Mutating an antibody Fv against the KH-like domain of GTPase Der

The starting design was a 237-residue antibody Fv modelled against the KH-like domain of GTPase Der from Roseobacter denitrificans. It sat along a helix near the start of the domain and reached over to a second helix, with the heavy chain (HC) making most of the contacts and the light chain (LC) contributing through CDR-L3. All structures and binding outcomes here were computed, and none has been checked by experiment.

Target: RRVTTAQLNRWLAGMLEAHPPPAPQGKRIKLRYMTQAKTRPPGFVVMCSHPDKVPDSYNRYLVNGLRLDFDMPGTPIRLWMRGQNDA

Starting design: VH: EVQLVQSGAEVKKPGASVKVSCKASGYTFRFFSMHWVRQAPGQGLEWIGGIALLRGAIKYRQKFQGRVTMTADTSTSTVYMELSSLRSEDTAVYYCARVDFDIIDGYRIILTDVWGQGTLVTVSS VL: DVQVTQSPSSLSASVGDRVTITCRSSQSVSSSNGNSYLSWYLHKPGKAPQLLIYEISNRFSGVPDRFSGSGSGTDFTLTISSLQPEDFATYYCMQYYGRRLTFGQGTKVEIK

Structure prediction before any mutation:
Amino acid sequence: RRVTTAQLNRWLAGMLEAHPPPAPQGKRIKLRYMTQAKTRPPGFVVMCSHPDKVPDSYNRYLVNGLRLDFDMPGTPIRLWMRGQNDA
Amino acid sequence: EVQLVQSGAEVKKPGASVKVSCKASGYTFRFFSMHWVRQAPGQGLEWIGGIALLRGAIKYRQKFQGRVTMTADTSTSTVYMELSSLRSEDTAVYYCARVDFDIIDGYRIILTDVWGQGTLVTVSS
Amino acid sequence: DVQVTQSPSSLSASVGDRVTITCRSSQSVSSSNGNSYLSWYLHKPGKAPQLLIYEISNRFSGVPDRFSGSGSGTDFTLTISSLQPEDFATYYCMQYYGRRLTFGQGTKVEIK
Repeated sequence: RRVTTAQLNRWLAGMLEAHPPPAPQGKRIKLRYMTQAKTRPPGFVVMCSHPDKVPDSYNRYLVNGLRLDFDMPGTPIRLWMRGQNDA
Repeated sequence: EVQLVQSGAEVKKPGASVKVSCKASGYTFRFFSMHWVRQAPGQGLEWIGGIALLRGAIKYRQKFQGRVTMTADTSTSTVYMELSSLRSEDTAVYYCARVDFDIIDGYRIILTDVWGQGTLVTVSS
Repeated sequence: DVQVTQSPSSLSASVGDRVTITCRSSQSVSSSNGNSYLSWYLHKPGKAPQLLIYEISNRFSGVPDRFSGSGSGTDFTLTISSLQPEDFATYYCMQYYGRRLTFGQGTKVEIK
């Protein structure tokens, strides 16, 4: 299933408002935008400021939300956090 | 057309409760939040609380904590605000307002762009 | 909680006048992108509030360019460059932060 970048970023903005990511060591994790990289299975990329600091629980929060909000029950979903400097 | 249509005016006695509805149309209801704002006669706009519909997260202004309940029915795209233990100072026009969220080019946008028509609640002996 | 203070509480002006309204937030608040979600509304009796300016300086769709917003940190300004008859109303600033909406007390702009 393909979800548009516009739908994803509206959805991501809402997920951030409901439950923002934690601020480990006083540094805020910025989730800058999201896009779908793959469709079979669905795979999503979130560009963020500190990809290595995003806790597994927050990744699960987003994956569960994708599954629920875009009607993908029982679907394997891949989610990758990427930094701005991932060359 | 995006619209928020509120229930009609109400007259209540002190100590009663009121439940105001706000029916949304023209957009994907669950991706937004809904907030309630009131204006008493001769007063400014006062925020009461809001519900983030995507995950059901709720915040109330502390002044109203314990007297206000906000709920949503996604099947009818309707948000409700119930205010209990009414007093004369609760006489006001009550508005619902949609908060829109987005991310464009890494830039987070937050707008309160659409308002209901208002519901007059009068609390009198 | 963030508190927001407007000044003046009222003013009298004539059509064609330049009007300036200020808004002060009790603390500097920024989004994760460095933006402040400070907005301005126009409100007339019997009508719902109307969004004029969002994120300090962005005019909402359909808002005339005589309306402008500016500011940073804790201090923000709404300017109406040439007041029109339809502009006599009460104006509010509002700070969005942490899923809370905090309104200023309002500024009533009256005909002189």

Numbering runs sequentially along each chain rather than following an antibody scheme. Binder residues carry HC or LC, and residues without a prefix belong to the target.

At one end of the main helix, R10 lay against HC F32 and formed salt bridges with HC D100 and HC D102. HC L54, HC F101 and HC I103 covered the middle, while HC R108, LC Y96 and LC R99 gathered around E17. On the second helix, D69 paired with HC R30 and HC R55. Each step was made on the best design so far, called the current lead, and compared with it.

Step 1 was HC I103W, at a CDR-H3 isoleucine that rested against N9, L12, A13 and Y33. The variant was predicted to bind far more loosely than the starting design. It could not be placed reliably on the target, which suggests that the bulky indole did not fit the space the branched isoleucine had filled.

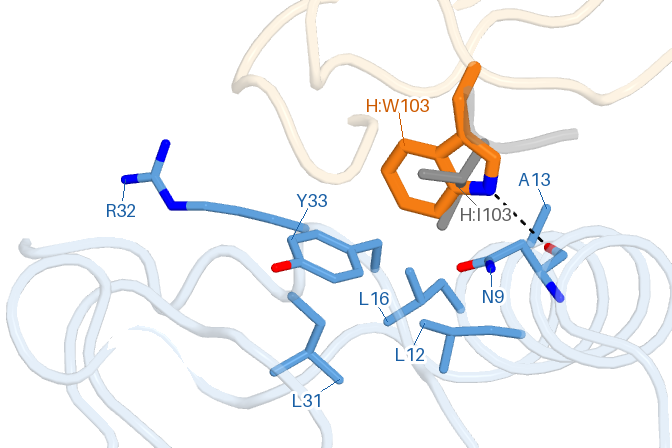
HC I103W beside target N9, L12, A13 and Y33, with the old side chain in gray, the new one in orange and target residues in blue. The close-ups each come from a single predicted structure, whose polar contacts are dashed; the discussion ignores those that don't recur across predictions.

Step 2, LC Y96K, replaced a CDR-L3 tyrosine that leaned on E17 and hydrogen-bonded to it. The mutation left predicted binding about the same and was not kept. The lysine formed a salt bridge with E17, while HC F31 gained W11 and HC I103 lost Y33. A charge pair was apparently an even trade for the ring and its hydrogen bond.

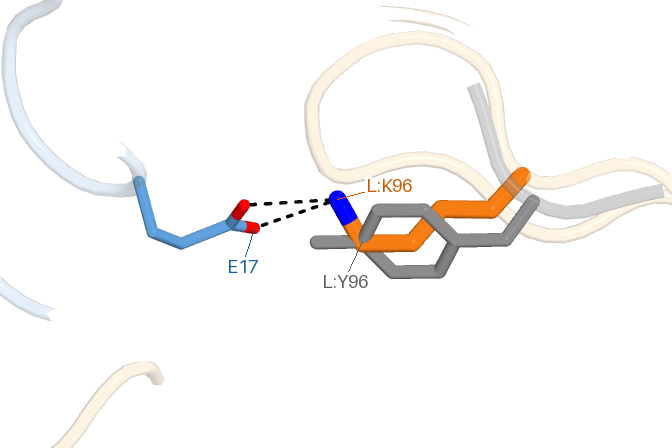
LC Y96K beside target E17.

Step 3 combined HC L54F and HC G106A. The CDR-H2 leucine had covered W11, G14 and M15, and the CDR-H3 glycine had grazed R32. Given both mutations, the variant was expected to fall far short of the current lead, and it had no dependable binding geometry. The ring may have crowded the helix, or the alanine may have strained its loop.

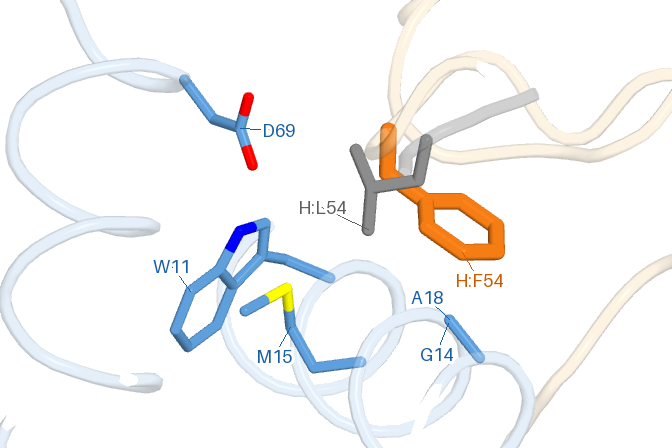
HC L54F with target W11, G14, M15, A18 and D69.

Step 4, HC F101Y, added a hydroxyl to the CDR-H3 ring lying on A13 and E17. The prediction put it ahead, and it became the current lead. The tyrosine kept both contacts and added G14, while HC F31 gained W11 and HC I103 lost Y33. Small residues such as A13 and G14 leave a flat patch on a helix, and tyrosine may have covered it better.

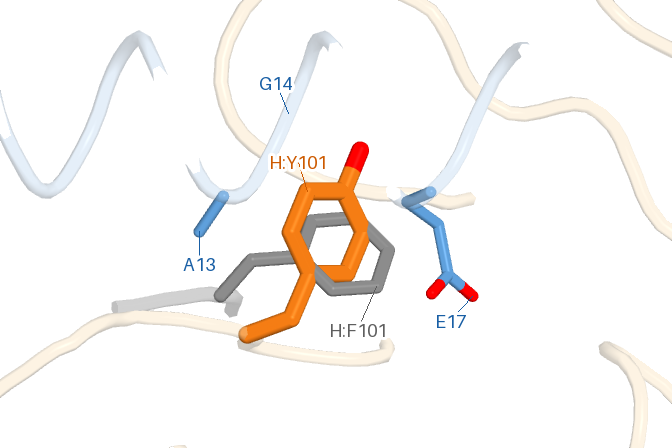
HC F101Y with target A13, G14 and E17.

Step 5 was HC A52L, at a CDR-H2 alanine that only just reached E17 and A18. The computed verdict was an improved binder, and the mutation was carried forward. Leucine settled against both residues, probably filling space the methyl group had left open. HC F31 gained F70 and lost R10, and HC R108 gained L16. HC A57 lost A18, and HC D102 lost its hydrogen bond to the R10 backbone.

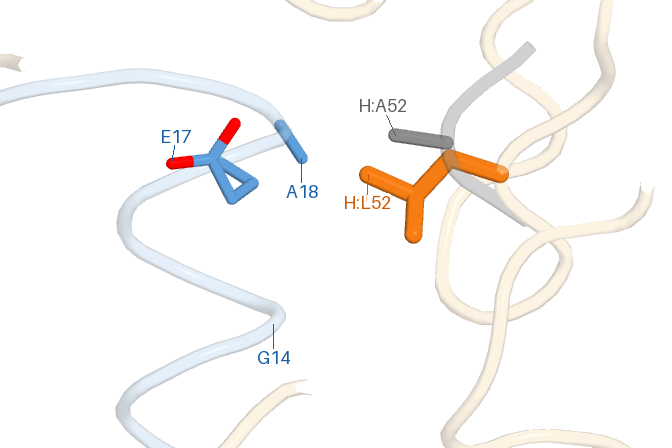
HC A52L with target G14, E17 and A18.

Step 6, HC D102G, removed a CDR-H3 side chain that lay against R10 and formed a salt bridge with it. Once this was done, the modelled interaction was severely undermined, and no reliable complex emerged. Loss of the charge pair is a likely cause, perhaps compounded by the flexibility of glycine.

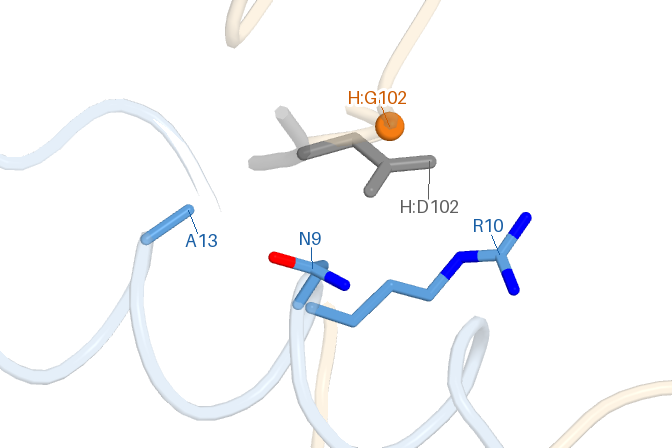
HC D102G with target N9, R10 and A13.

Step 7 paired HC Y101D with LC Y96N. The HC tyrosine now touched A13 and E17, and the LC tyrosine held E17 with its ring and a hydrogen bond. Predicted binding was far looser than for the current lead, with no trustworthy placement. Both rings were gone and an acid had been put near E17, any of which could have contributed.

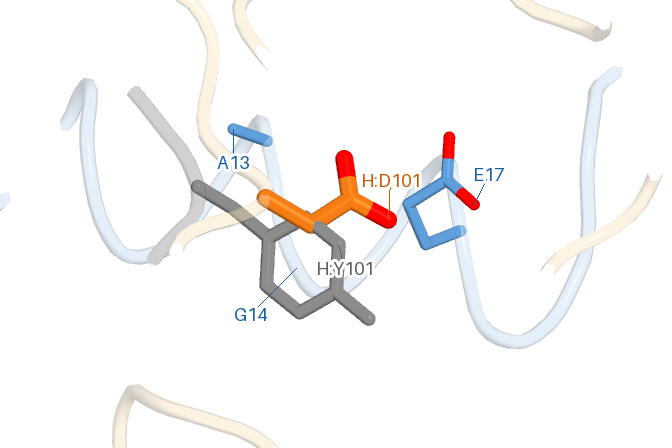
HC Y101D laid onto the earlier design's pose, with target A13, G14 and E17.

Step 8 made HC L52F and HC D102S, changing the leucine on E17 and A18 and the aspartate paired with R10. Together they greatly weakened the predicted interaction. The phenylalanine found no lasting contact, and the serine merely brushed N9, R10 and A13. HC Y101 lost A13, although HC F31 and HC F32 gained R10 and HC I103 gained R32. The missing salt bridge fits step 6, but losing the leucine's packing may also have mattered.

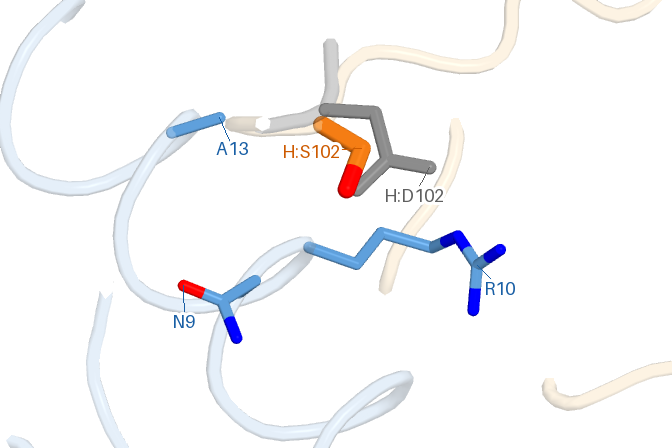
HC D102S with target N9, R10 and A13.

Step 9 was HC R55L, at the CDR-H2 arginine that ran along M15 and A18 and formed a salt bridge with D69. Given this mutation, binding was expected to fall well short of the current lead. The variant had no clear position on the target. Arginine offers a long nonpolar stem and a charged tip, and leucine presumably could not serve both purposes.

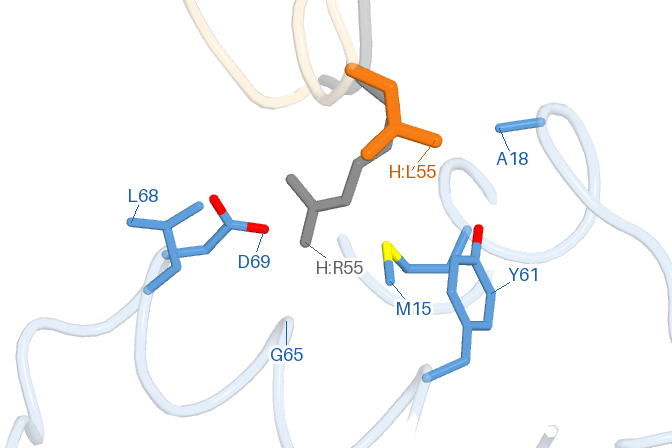
HC R55L with target M15, A18, L68 and D69.

Step 10 changed the same arginine with HC R55H and added LC G34E, at a CDR-L1 glycine that skimmed R28. In the prediction, the pair came out far behind the current lead. Histidine kept M15 but lost A18 and D69, the glutamate found no steady partner, and HC F31 and HC F32 gained R10. As in step 9, losing the arginine is a plausible cause, though the LC mutation could share the blame.

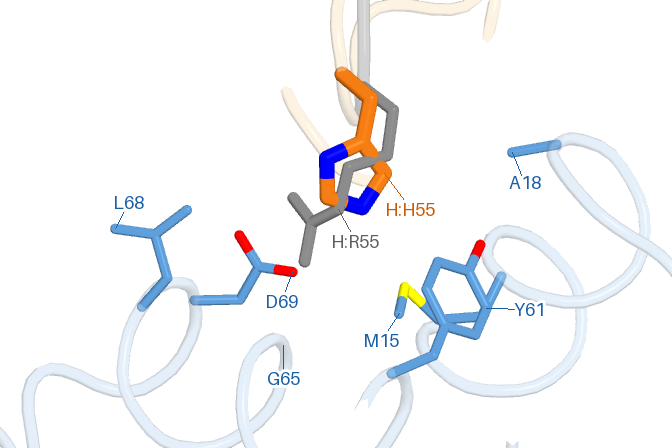
HC R55H with target M15, A18, L68 and D69.

Step 11, HC Y101P, replaced the tyrosine on A13 and E17. The computed verdict was a badly impaired binder. Proline touched R10 and A13 but not E17, and HC F31 and HC F32 again gained R10. Its small ring probably could not cover the helix as an aromatic one did, and its restricted backbone may have reshaped CDR-H3.

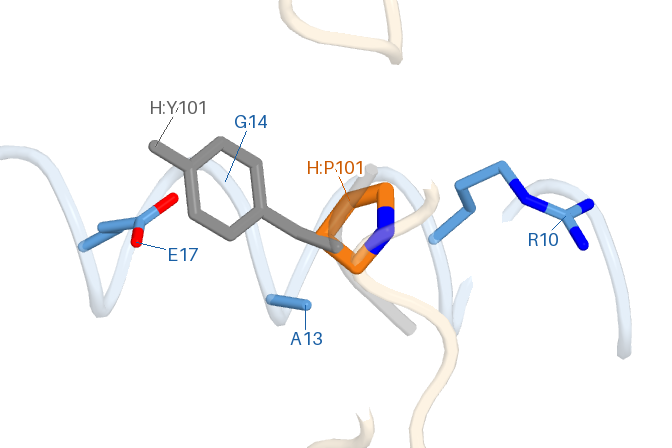
HC Y101P with target R10, A13, G14 and E17.

Step 12 combined HC A57L and HC R108L. The CDR-H2 alanine had no consistent contact, while the CDR-H3 arginine touched L16 and formed a salt bridge with E17. Once both were made, the predicted interaction was strengthened, and this became the current lead. HC L57 met A18, which HC R55 gave up, and HC L108 met A13. Nonpolar cover for these alanines seems to have outweighed the lost salt bridge, though neither mutation can be credited alone.

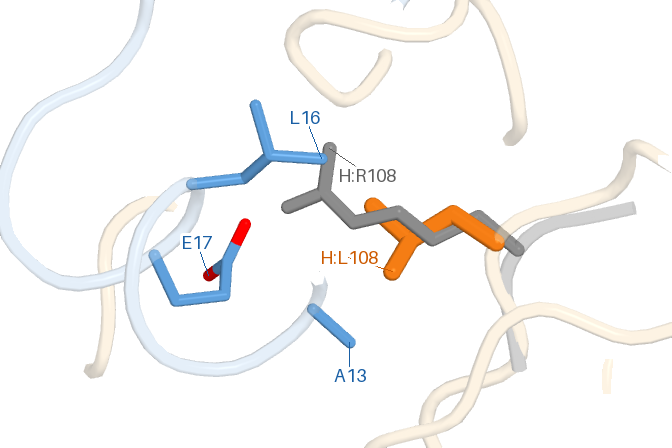
HC R108L with target A13, L16 and E17.

Step 13 was LC S30D, at a CDR-L1 serine in marginal contact with R28. The variant was predicted to bind more loosely than the current lead. The aspartate formed no stable contact with R28 or any other target residue, and HC F32 gained R10. These contacts do not explain the decline.

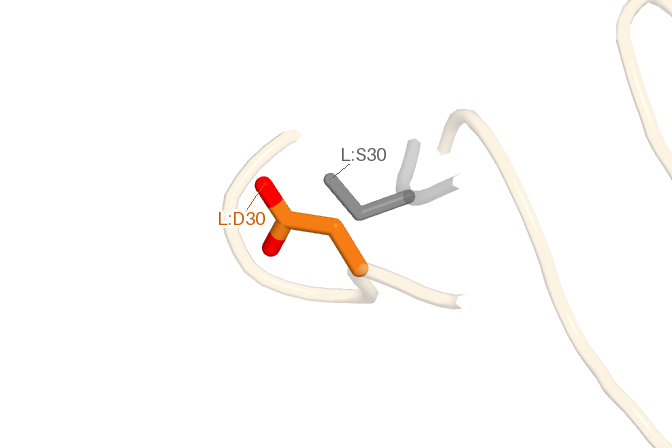
LC S30D, with the old binder laid onto the new pose and no target residue close enough to draw.

Step 14 joined HC D100V to LC N35E. The CDR-H3 aspartate had a salt bridge with R10, and the CDR-L1 asparagine had no regular target partner. The pair strengthened the modelled interaction and was carried forward. The valine made no lasting contact and the glutamate only grazed K30, but HC F32 picked up R10, HC L52 picked up E17 and HC Y101 picked up G14. The benefit may have come indirectly from this closer packing, and cannot be assigned to either mutation.

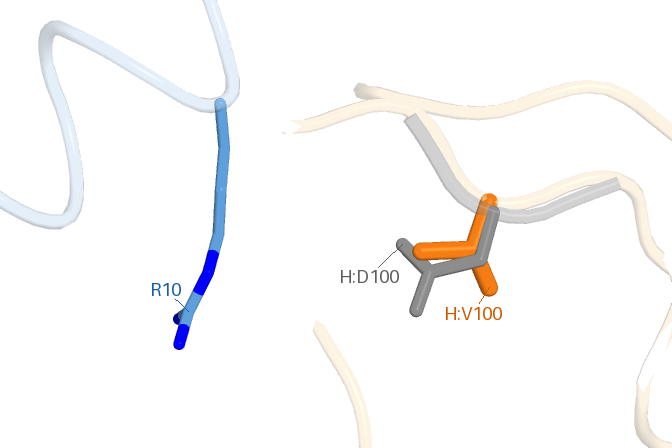
HC D100V beside target R10.

Step 15 made HC R55Y and HC I110N. The arginine lay on M15 and paired with D69, and the CDR-H3 isoleucine rested against E17. Given these mutations, the variant was expected to bind far less well than the current lead, and its placement was uncertain. This agrees with the other replacements of HC R55, although removing the isoleucine may have added to the loss.

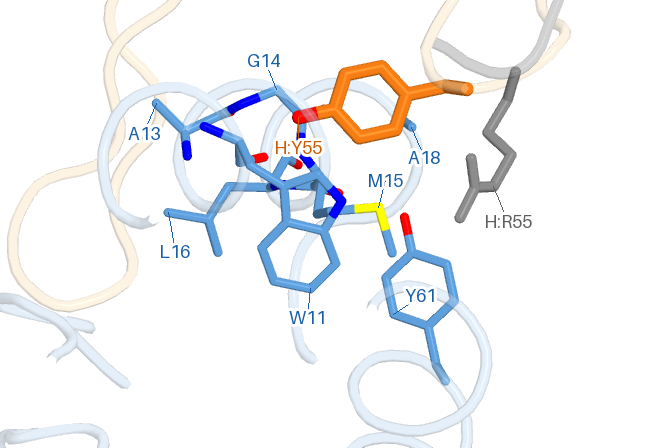
HC R55Y laid onto the earlier design's pose, with target W11, G14, M15, A18 and Y61.

Step 16 combined HC Y101K and HC I103L. The tyrosine covered A13, G14 and E17, and the isoleucine touched N9, L12 and A13. The prediction placed the variant far behind the current lead and gave no convincing complex. Losing the aromatic ring would fit steps 7 and 11, so whether leucine alone would be tolerated at HC 103 remained open.

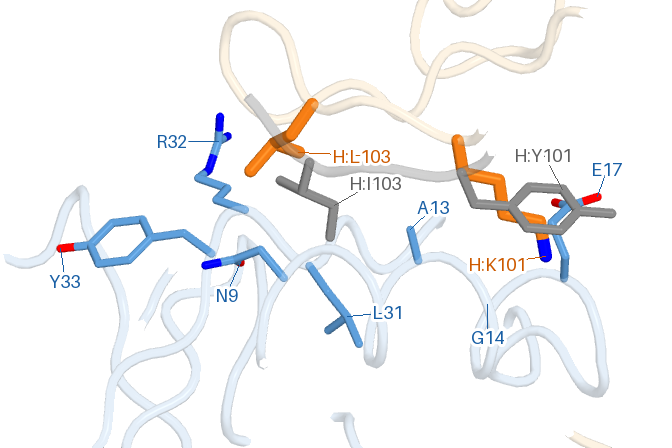
HC I103L and HC Y101K laid onto the earlier design's pose, with target N9, A13, G14, E17 and Y33.

Step 17 paired HC G106Q with LC Y96R. The glycine lightly touched K30 and R32, and the tyrosine still held E17. The computed verdict was a much poorer binder. Glutamine and HC I103 reached Y33, the arginine formed a salt bridge with E17, and LC R99 gained packing there. However, HC Y101 lost G14, HC I110 lost E17 and LC N33 lost K30. Since lysine had been tolerated at LC 96 in the starting design, the glycine replacement is a reasonable suspect, but it was never tried alone.

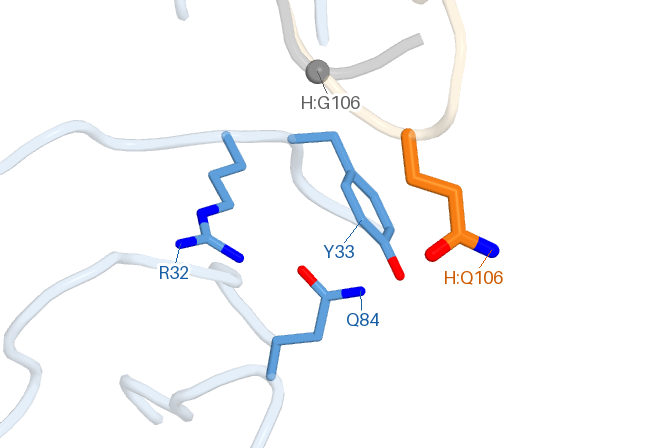
HC G106Q with target R32, Y33 and Q84.

Step 18 was HC R30Y, at a CDR-H1 arginine that formed a salt bridge with D69 and a hydrogen bond to its backbone. Once it was made, the predicted interaction was weakened. Tyrosine lay against D69 and hydrogen-bonded to it, but a neutral side chain was probably a poorer match for the acid. HC R55 regained A18, while LC N33 lost K30 and its hydrogen bond to the L31 backbone, and LC R99 lost its bond to the E17 backbone.

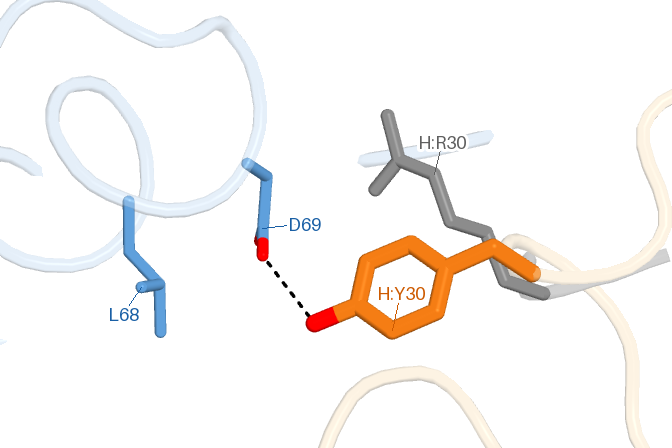
HC R30Y with target L68 and D69.

The best design overall was the lead from step 14, carrying HC A52L, HC A57L, HC D100V, HC F101Y, HC R108L and LC N35E. It was predicted to bind far better than the starting design, and its interface was modelled with confidence.

Final design: VH: EVQLVQSGAEVKKPGASVKVSCKASGYTFRFFSMHWVRQAPGQGLEWIGGILLLRGLIKYRQKFQGRVTMTADTSTSTVYMELSSLRSEDTAVYYCARVVYDIIDGYLIILTDVWGQGTLVTVSS VL: DVQVTQSPSSLSASVGDRVTITCRSSQSVSSSNGESYLSWYLHKPGKAPQLLIYEISNRFSGVPDRFSGSGSGTDFTLTISSLQPEDFATYYCMQYYGRRLTFGQGTKVEIK

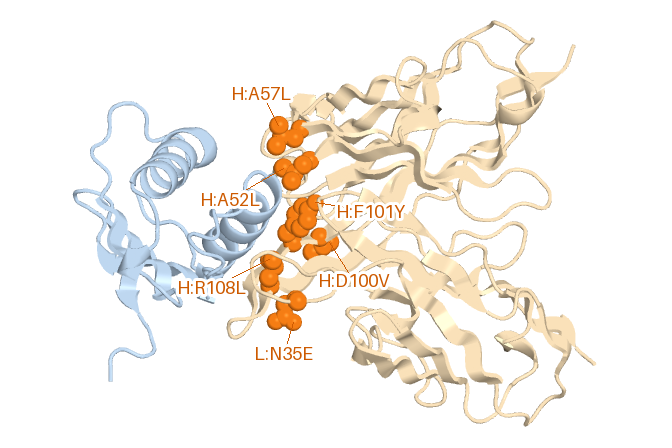
The whole final complex, with the target in pale blue, the binder in pale orange and side chains that differ from the start as orange spheres.

For this target, the predictions favored close, largely nonpolar cover of the helix face formed by A13, G14 and A18. That meant an aromatic ring at HC 101, preferably tyrosine, and leucine at HC 52, with leucines at HC 57 and HC 108 helping as a pair. HC I103 and HC L54 covered the flanks of the helix. Around this core, the predictions favored an aspartate at HC 102 for R10 and arginines at HC 55 and HC 30 for D69, with HC 55 the costlier to replace. LC 96 met E17 about equally well as tyrosine or lysine.

The predictions disfavored removing those charge pairs at R10 and D69, giving up the ring at HC 101, or enlarging HC 103 to tryptophan. Phenylalanine at HC 52 or HC 54 and replacements of HC G106 also call for caution, though they appeared only alongside other mutations. Acids placed in CDR-L1 near R28 made no salt bridge with it. Nor did every existing salt bridge need keeping: those of HC D100 and HC R108 were lost in steps that improved predicted binding, each time with new packing against the helix.